Q: The target is a monooxygenase, with this sequence: MITIVAKNSIKQGKTEEFKLLAEKLINESRKESGCISYNLYEDSNNCNILTFIEEWENSEAINLHNNSEHFTSIVPKFGDLKQGQSEVNLYKRV

The starting nanobody, numbered sequentially along its chain, is: QVQLVESGGGLVQAGGSLRLSCAASGFTGVGQLFAWYRQAPGKQRELVAAINIYGITIYADFVKGRFTISRGNAKNTVYLQMNSLSVEDTAVYYCATLGIDEDGSRGFYWGQGTQVTVSS

This is the structural model for those sequences.
Amino acid sequence: MITIVAKNSIKQGKTEEFKLLAEKLINESRKESGCISYNLYEDSNNCNILTFIEEWENSEAINLHNNSEHFTSIVPKFGDLKQGQSEVNLYKRV
Amino acid sequence: QVQLVESGGGLVQAGGSLRLSCAASGFTGVGQLFAWYRQAPGKQRELVAAINIYGITIYADFVKGRFTISRGNAKNTVYLQMNSLSVEDTAVYYCATLGIDEDGSRGFYWGQGTQVTVSS
Repeated sequence: MITIVAKNSIKQGKTEEFKLLAEKLINESRKESGCISYNLYEDSNNCNILTFIEEWENSEAINLHNNSEHFTSIVPKFGDLKQGQSEVNLYKRV
Repeated sequence: QVQLVESGGGLVQAGGSLRLSCAASGFTGVGQLFAWYRQAPGKQRELVAAINIYGITIYADFVKGRFTISRGNAKNTVYLQMNSLSVEDTAVYYCATLGIDEDGSRGFYWGQGTQVTVSS
């Protein structure tokens, strides 16, 4: 089981657009057989920081996700909405 | 270290064509998704086109069939063919990819950009 934490800083005034795109990405990602969970969170102290926390069965499931139609059609559109580069880290439960 | 190097920018007259190239290196795995973005003076960066390893593409609405994104024979090379250019296409064009770096981390990586200038 692999946990992905993908932290995104969003351009001022773009958070609602990001959330709408993210909703479709989340709904389609949860249908993938290797997806354990897929959620978006807002930082309690900064509403312009939106973080995906995802759980996947294995690295093969992540590879299939990264090449899925919903990932390919939606994730590039986040590039227009983000301030800077996302911070993405992978974790194992201990 | 993941690196992306854009080339093929330059000065072109309106109605003309340019072909941009992006070469990516430093992956421990296969580059998954490539995209072209652009940023005009005083504007925010915007998506132009994206392509995955299966050849699935998307284009921004302003492209209107004028641009074509493609992958080269080497999986870490991507092209943007730009036809029927107008002054509104003047911008720095950036290549970006989602890949797994040498540390095994998933990330979205950017090149330094190549200038495209369209004169009337």

A: All the structures and binding effects here are computed rather than measured, and they may be mistaken.

Q: What does Q32→N + L33→F + N52→T do in the binder's CDR1 and CDR2?

A: Predicted affinity is lower, so the starting design remains the running best. In that design, binder L33 rests against target F71, T72 and P76, N52 hydrogen-bonds to target T72 and the N67 backbone, and Q32 only grazes N67. The variant has no reliable modelled placement. Phenylalanine may crowd the target's helical surface, or threonine may be too short for those bonds, but the effects cannot be separated.

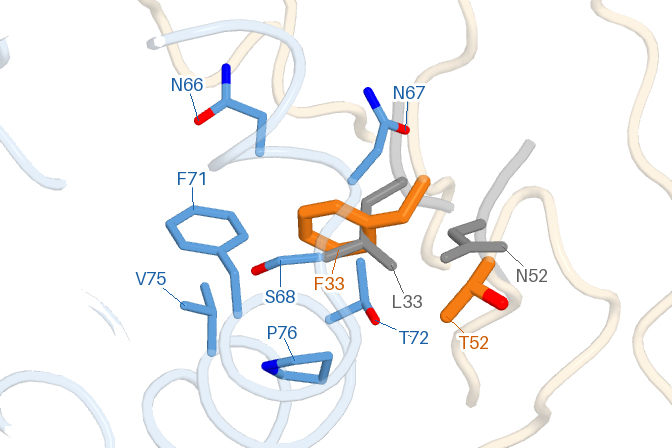
Binder L33→F + N52→T is shown near target N67, F71, T72 and P76, with old side chains gray, new ones orange and target residues blue. In every panel, a dashed line is a polar contact in that particular model; the text counts only contacts that most of the models share.

Q: How does L33→I + Y54→L + I56→V fare in the same loops?

A: It also lowers predicted affinity and is dropped. Beforehand, binder L33 covers the patch around target F71, Y54 lies against target N67, and I56 skims target T72. The new side chains are all aliphatic, but the variant's position is too uncertain for contacts to explain the loss.

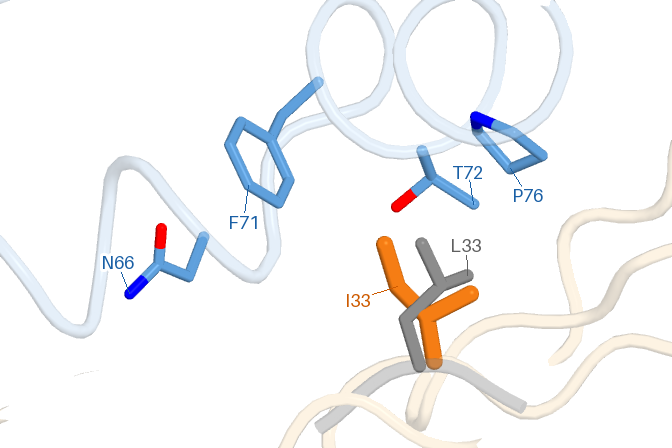
Binder L33→I appears beside target N66, F71, T72 and P76.

Q: What about L33→I + I58→H + F108→W, with a mutation in each CDR?

A: Predicted affinity is higher, and this becomes the running best. Binder F108 hardly reaches target Q85, whereas W108 lies against target P76 and G79 and makes a backbone hydrogen bond to Q85. Binder I33 keeps target F71 and P76, and H58 keeps S73. The whole nanobody shifts, so framework R45 gains a salt bridge to target D80 while L47 loses its bond there. The larger ring plausibly helps, though no mutation is isolated.

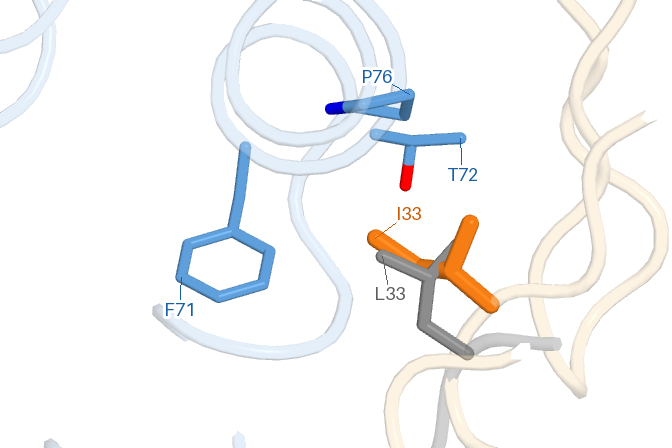
Target F71, T72 and P76 are drawn around binder L33→I.

Q: What comes of I53→V + Y54→H + I56→L, all in CDR2?

A: The variant has lower predicted affinity and is set aside. In the running best, binder I53 and Y54 both touch target N67, and I56 meets target E69. The mutations shrink or reshape this face of the loop, but without a dependable model of the complex the cause stays open.

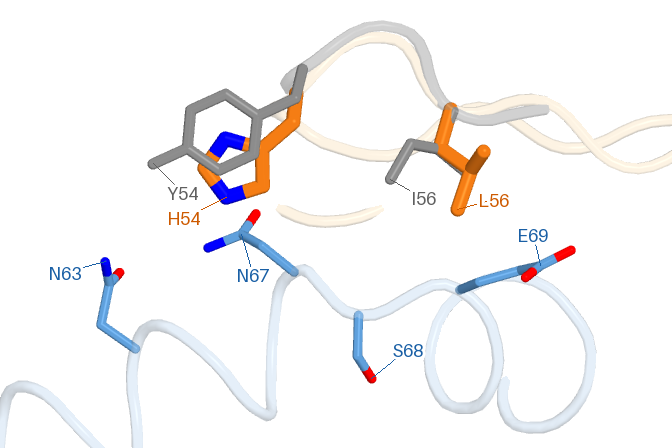
Binder Y54→H + I56→L is overlaid on the earlier design's pose, near target N63, N67, S68 and E69.

Q: And Q32→I + I53→N + R106→F, again spread over the three CDRs?

A: Predicted affinity is much higher, and all three carry forward. Binder position 32 trades a hydrogen bond to target N67 for packing against N66, while N53 makes a backbone hydrogen bond to N67. Binder F106 gives up the arginine's salt bridge to target E54 but stays against V88, on a strand. That salt bridge appears dispensable. Nonpolar side chains may cost less to bury here than polar ones, although the gain belongs to the set.

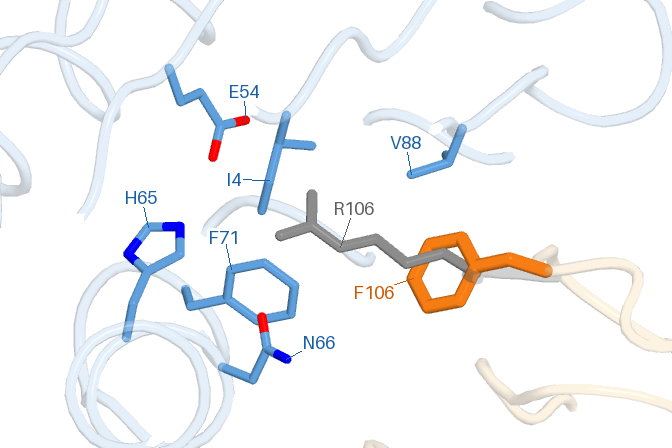
Binder R106→F is shown with target I4, E54, N66, F71 and V88.

Q: What happens with Y54→L + H58→N in CDR2?

A: Predicted affinity comes out lower, leaving the running best unchanged. Binder L54 still touches target N67 but cannot make the tyrosine's hydrogen bond to target N63. Binder N58 meets target S73, as the histidine does. The lost bond is the most visible difference, yet the smaller side chain at 58 could matter too.

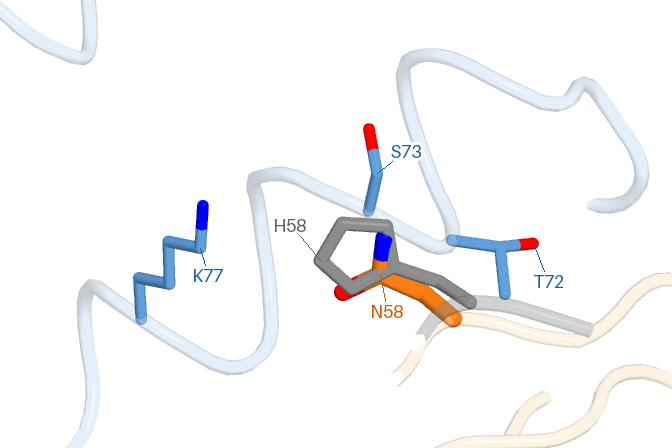
Binder H58→N appears near target T72, S73 and K77.

Q: What does N52→S do alone in CDR2?

A: It gives higher predicted affinity and joins the running best. Binder N52 bridges target T72 and the N67 backbone, whereas serine lets go of T72 and hydrogen-bonds to N67. Nearby, binder Y54 gains a backbone hydrogen bond to N67, and I32 and I33 reach target F71 and T72 respectively, though I56 leaves target E69. The shorter side chain probably lets both loops settle more snugly.

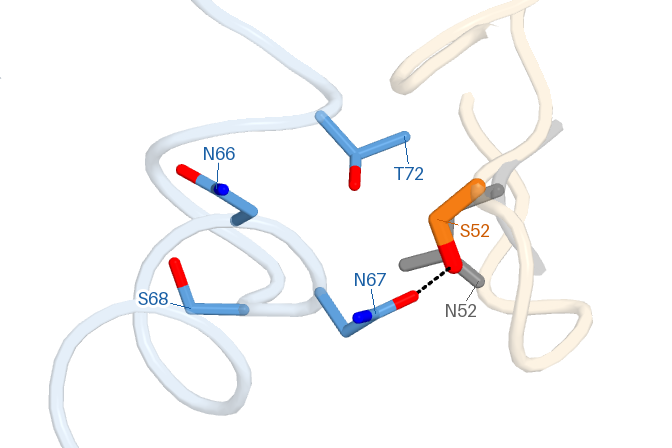
Target N66, N67, S68 and T72 are drawn around binder N52→S.

Q: How about A50→Q + I56→F in that loop?

A: Predicted affinity is far lower, and neither is kept. Binder A50 sets its methyl group against target P76, while I56 only brushes target N67, S68, E69 and T72. Both replacements are larger, so crowding is a reasonable guess, but the variant cannot be placed with confidence.

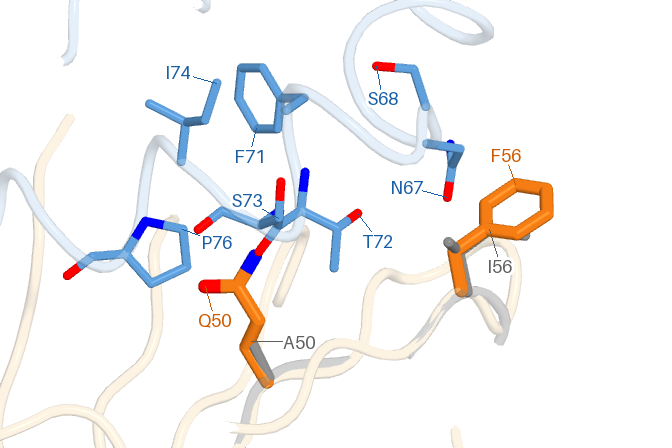
Binder A50→Q + I56→F is overlaid on the earlier design's pose, beside target N67, T72, S73 and P76.

Q: And A50→Y by itself?

A: This too makes predicted affinity far lower, so alanine stays. No trustworthy bound arrangement emerges, but here the loss traces to one position. The space between binder residue 50 and target P76 seems to fit a methyl group and little more, which would also account for the variant with glutamine.

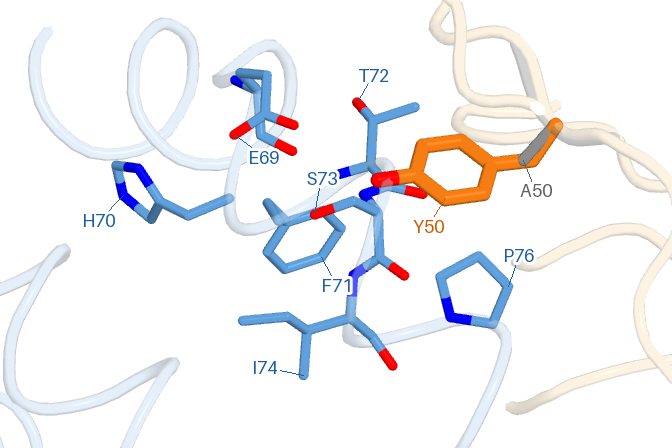
Binder A50→Y is overlaid on the earlier design's pose, near target F71, T72, S73 and P76.

Q: What is the effect of I33→L + I56→T + H58→Y in CDR1 and CDR2?

A: Predicted affinity is about the same, and the running best stands. Binder L33 adds target P76 to its contacts with F71 and T72, T56 hydrogen-bonds to the target N67 backbone, and Y58 covers target T72 and S73 as histidine does. Added contacts need not bring a gain, perhaps because a new hydrogen bond often just replaces one to water.

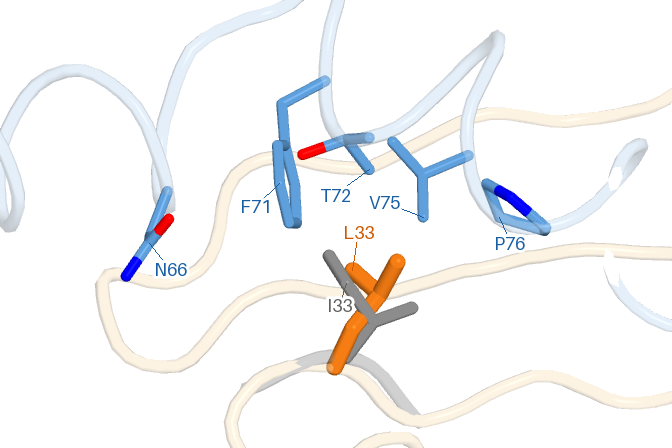
Binder I33→L is shown with target F71, T72, V75 and P76.

Q: Where does I33→F + T57→Y + W108→I lead, across the three CDRs?

A: To much lower predicted affinity, so it is discarded. In the running best, binder I33 sits against target F71 and T72, T57 scarcely meets T72, and W108 spreads over target V75, P76 and G79. The variant's own contacts are uncertain. It may suffer from losing a broad ring at 108 while adding rings where there is less room.

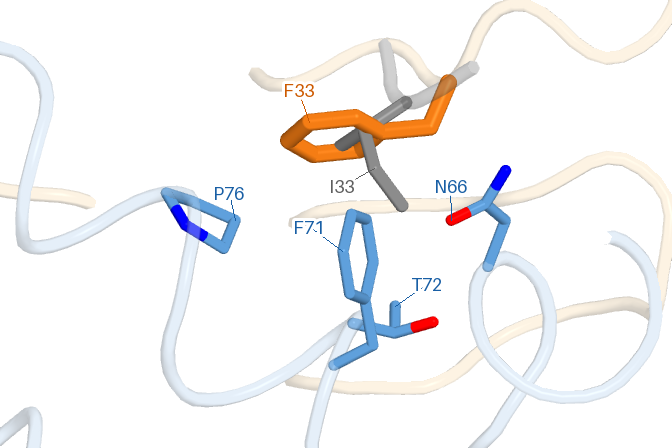
Binder I33→F is overlaid on the earlier design's pose, next to target N66, F71, T72 and P76.

Q: What does the single CDR2 mutation Y54→T do?

A: Predicted affinity is lower, and tyrosine is retained. Binder T54 keeps the backbone hydrogen bond to target N67 and adds another bond to that residue, but loses the one to target N63. The cost could come from that lost bond or from having less nonpolar surface to lay against the target.

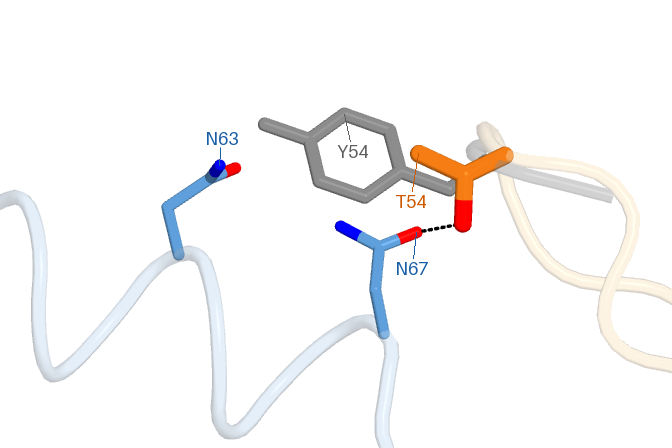
Binder Y54→T appears beside target N63 and N67.

Q: What if I33→L + S52→N restores those starting residues?

A: The result is lower predicted affinity, so I33 and S52 remain. Binder L33 regains target P76, and N52 regains its hydrogen bond to target T72. However, binder I32 leaves target F71, and Y54 loses its backbone bond to target N67. Both of those contacts arrive with serine, supporting the idea that a small residue at 52 helps its neighbours fit.

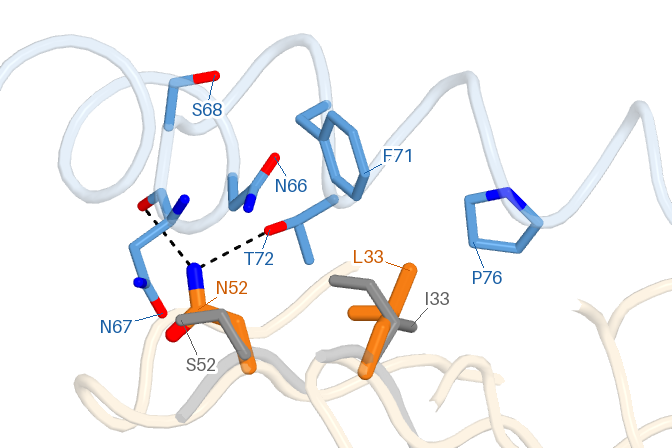
Binder I33→L + S52→N is drawn with target N67, F71, T72 and P76.

Q: How does I51→F + I56→P + L98→V turn out in CDR2 and CDR3?

A: Its predicted affinity is far lower, and nothing carries forward. Before the change, binder I51 and I56 make only glancing contact around target T72, while L98 leans on target F71. The variant has no dependable placement. Phenylalanine or proline could distort CDR2, and valine could fall short of F71, but these are inferences.

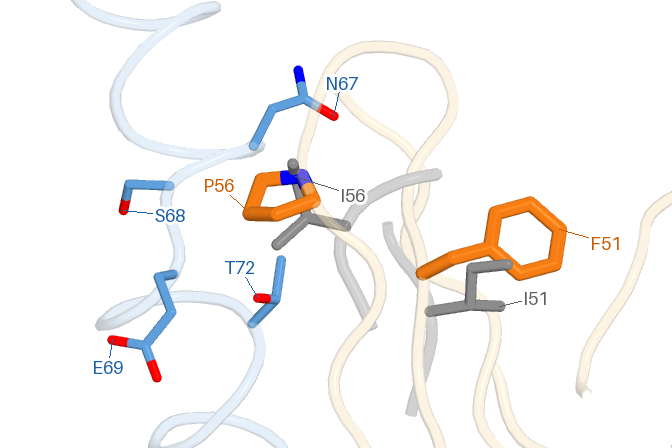
Binder I51→F + I56→P is shown near target N67, S68, E69 and T72.

Q: And I56→V + I100→W, in the same two loops?

A: Predicted affinity is higher, making this the running best. Binder I100 has no lasting contact with the target, but W100 reaches target V88, the nonpolar residue that binder F106 also meets. In CDR2, V56 settles against target T72 and Y54 adds packing against target N63. Fuller burial of V88 is a plausible reason, though the valine may contribute.

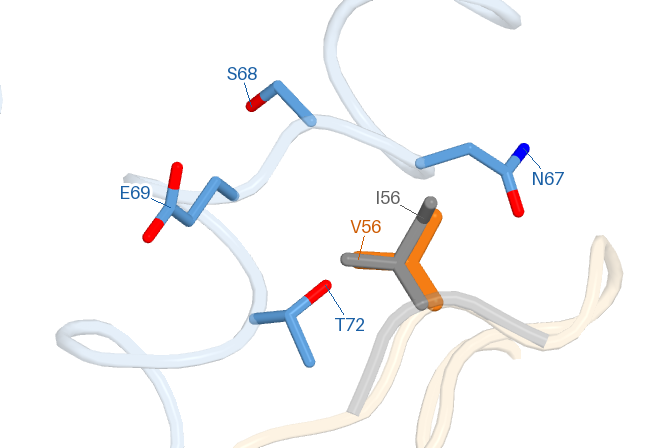
Target N67, S68, E69 and T72 are drawn around binder I56→V.

Q: What about I33→L + A35→L + S105→L + W108→L in CDR1 and CDR3?

A: Together they lower predicted affinity and are not adopted. Binder L33 and L35 both touch target P76, but L105 largely withdraws from target Q85. Binder L108 keeps its backbone bond to Q85 while losing the tryptophan's contacts with target V75, P76 and G79. The salt bridge from binder R45 to target D80 also disappears. Scattered leucines seem a poor substitute for the broad ring.

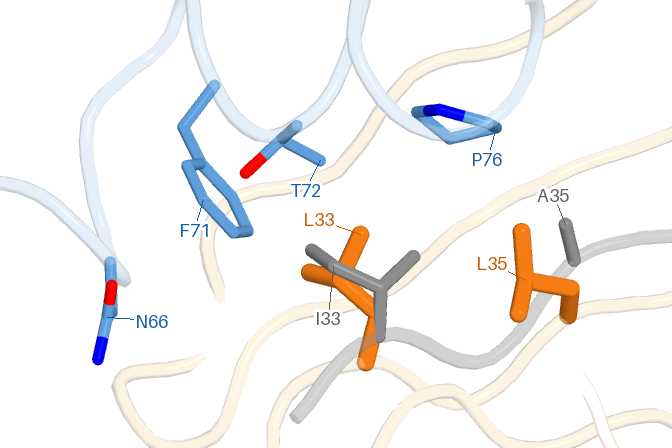
Binder I33→L + A35→L appears with target N66, F71, T72 and P76.

Q: What does Y54→L do on its own in CDR2?

A: Predicted affinity is essentially unchanged, and the running best keeps tyrosine. Binder L54 loses target N63 but preserves the packing and backbone hydrogen bond at N67. The N63 bond therefore looks dispensable here. That suggests threonine's drawback is its size or polarity, and that H58→N may explain the earlier paired loss, although the surrounding sequence differs.

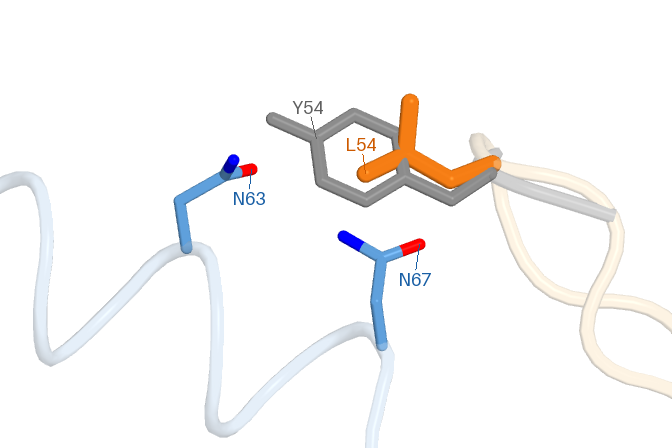
Binder Y54→L is shown beside target N63 and N67.

Q: How does F34→M + N53→S + Y54→L + E102→L fare, spanning all three CDRs?

A: It has higher predicted affinity and becomes the running best. Binder S53 keeps the backbone hydrogen bond to target N67 and adds one through its side chain, while L54 again holds N67 and releases N63. Since Y54→L alone is neutral, the serine is a plausible contributor. Binder positions 34 and 102 have no persistent target contact before or after, but indirect effects remain possible.

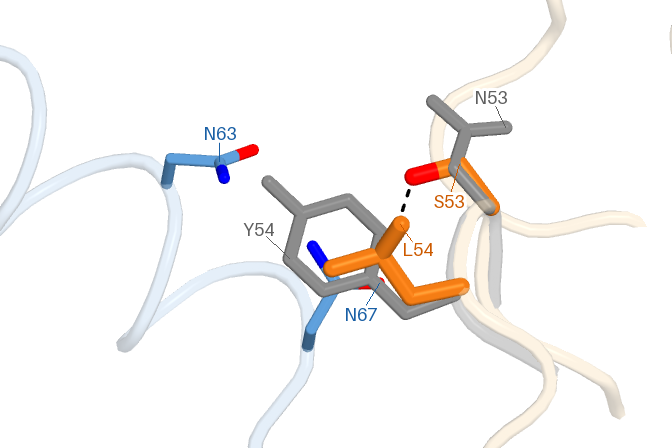
Binder N53→S + Y54→L is drawn near target N63 and N67.

Q: What happens with L54→V + V56→L in CDR2?

A: Predicted affinity is lower, and both are dropped. Binder V54 keeps leucine's contacts with target N67, and L56 presses against target S68 and E69, which V56 only skims. These contacts do not explain the loss. Valine resembles threonine in shape, so a short, branched side chain may suit position 54 poorly.

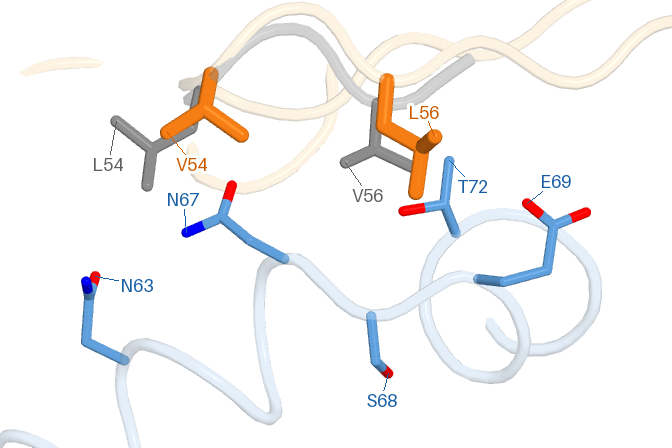
Binder L54→V + V56→L appears with target N63, N67, S68, E69 and T72.

Q: Which design is best overall?

A: It is the running best that takes in F34→M + N53→S + Y54→L + E102→L. Its predicted affinity is much higher than the starting design's, and its interface is modelled with confidence.

Its sequence is: QVQLVESGGGLVQAGGSLRLSCAASGFTGVGIIMAWYRQAPGKQRELVAAISSLGVTHYADFVKGRFTISRGNAKNTVYLQMNSLSVEDTAVYYCATLGWDLDGSFGWYWGQGTQVTVSS

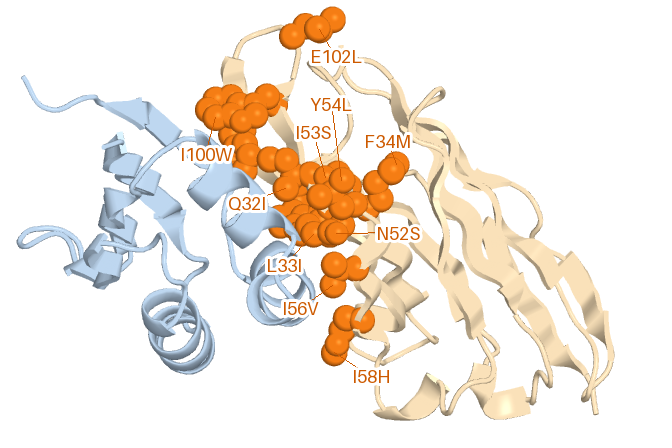
The whole final complex is shown with the target pale blue, the binder pale orange and the side chains that differ from the start as orange spheres.

Q: What does this target want from a binder?

A: The predictions favor nonpolar cover over the target's helical face and nearby strand. Binder I32, I33 and L98 gather around target F71, W108 spans target V75, P76 and G79, and the aromatic W100 and F106 meet target V88. The framework takes part as well, with Y37 and L47 on target P76 and R45 paired with target D80. Around target N67, the favored binder residues are small hydrogen-bonding serines at 52 and 53, with leucine or tyrosine at 54. Many of these choices come in combinations, and the support is most direct at 50, 52 and 54.

The predictions disfavor bulk in place of binder A50, asparagine at 52 and threonine at 54. Less certainly, since other mutations accompany them, they argue against phenylalanine at 33, proline at 56 and an aliphatic replacement for W108. Overall, they favor side chains sized to the available space over simply adding hydrogen bonds.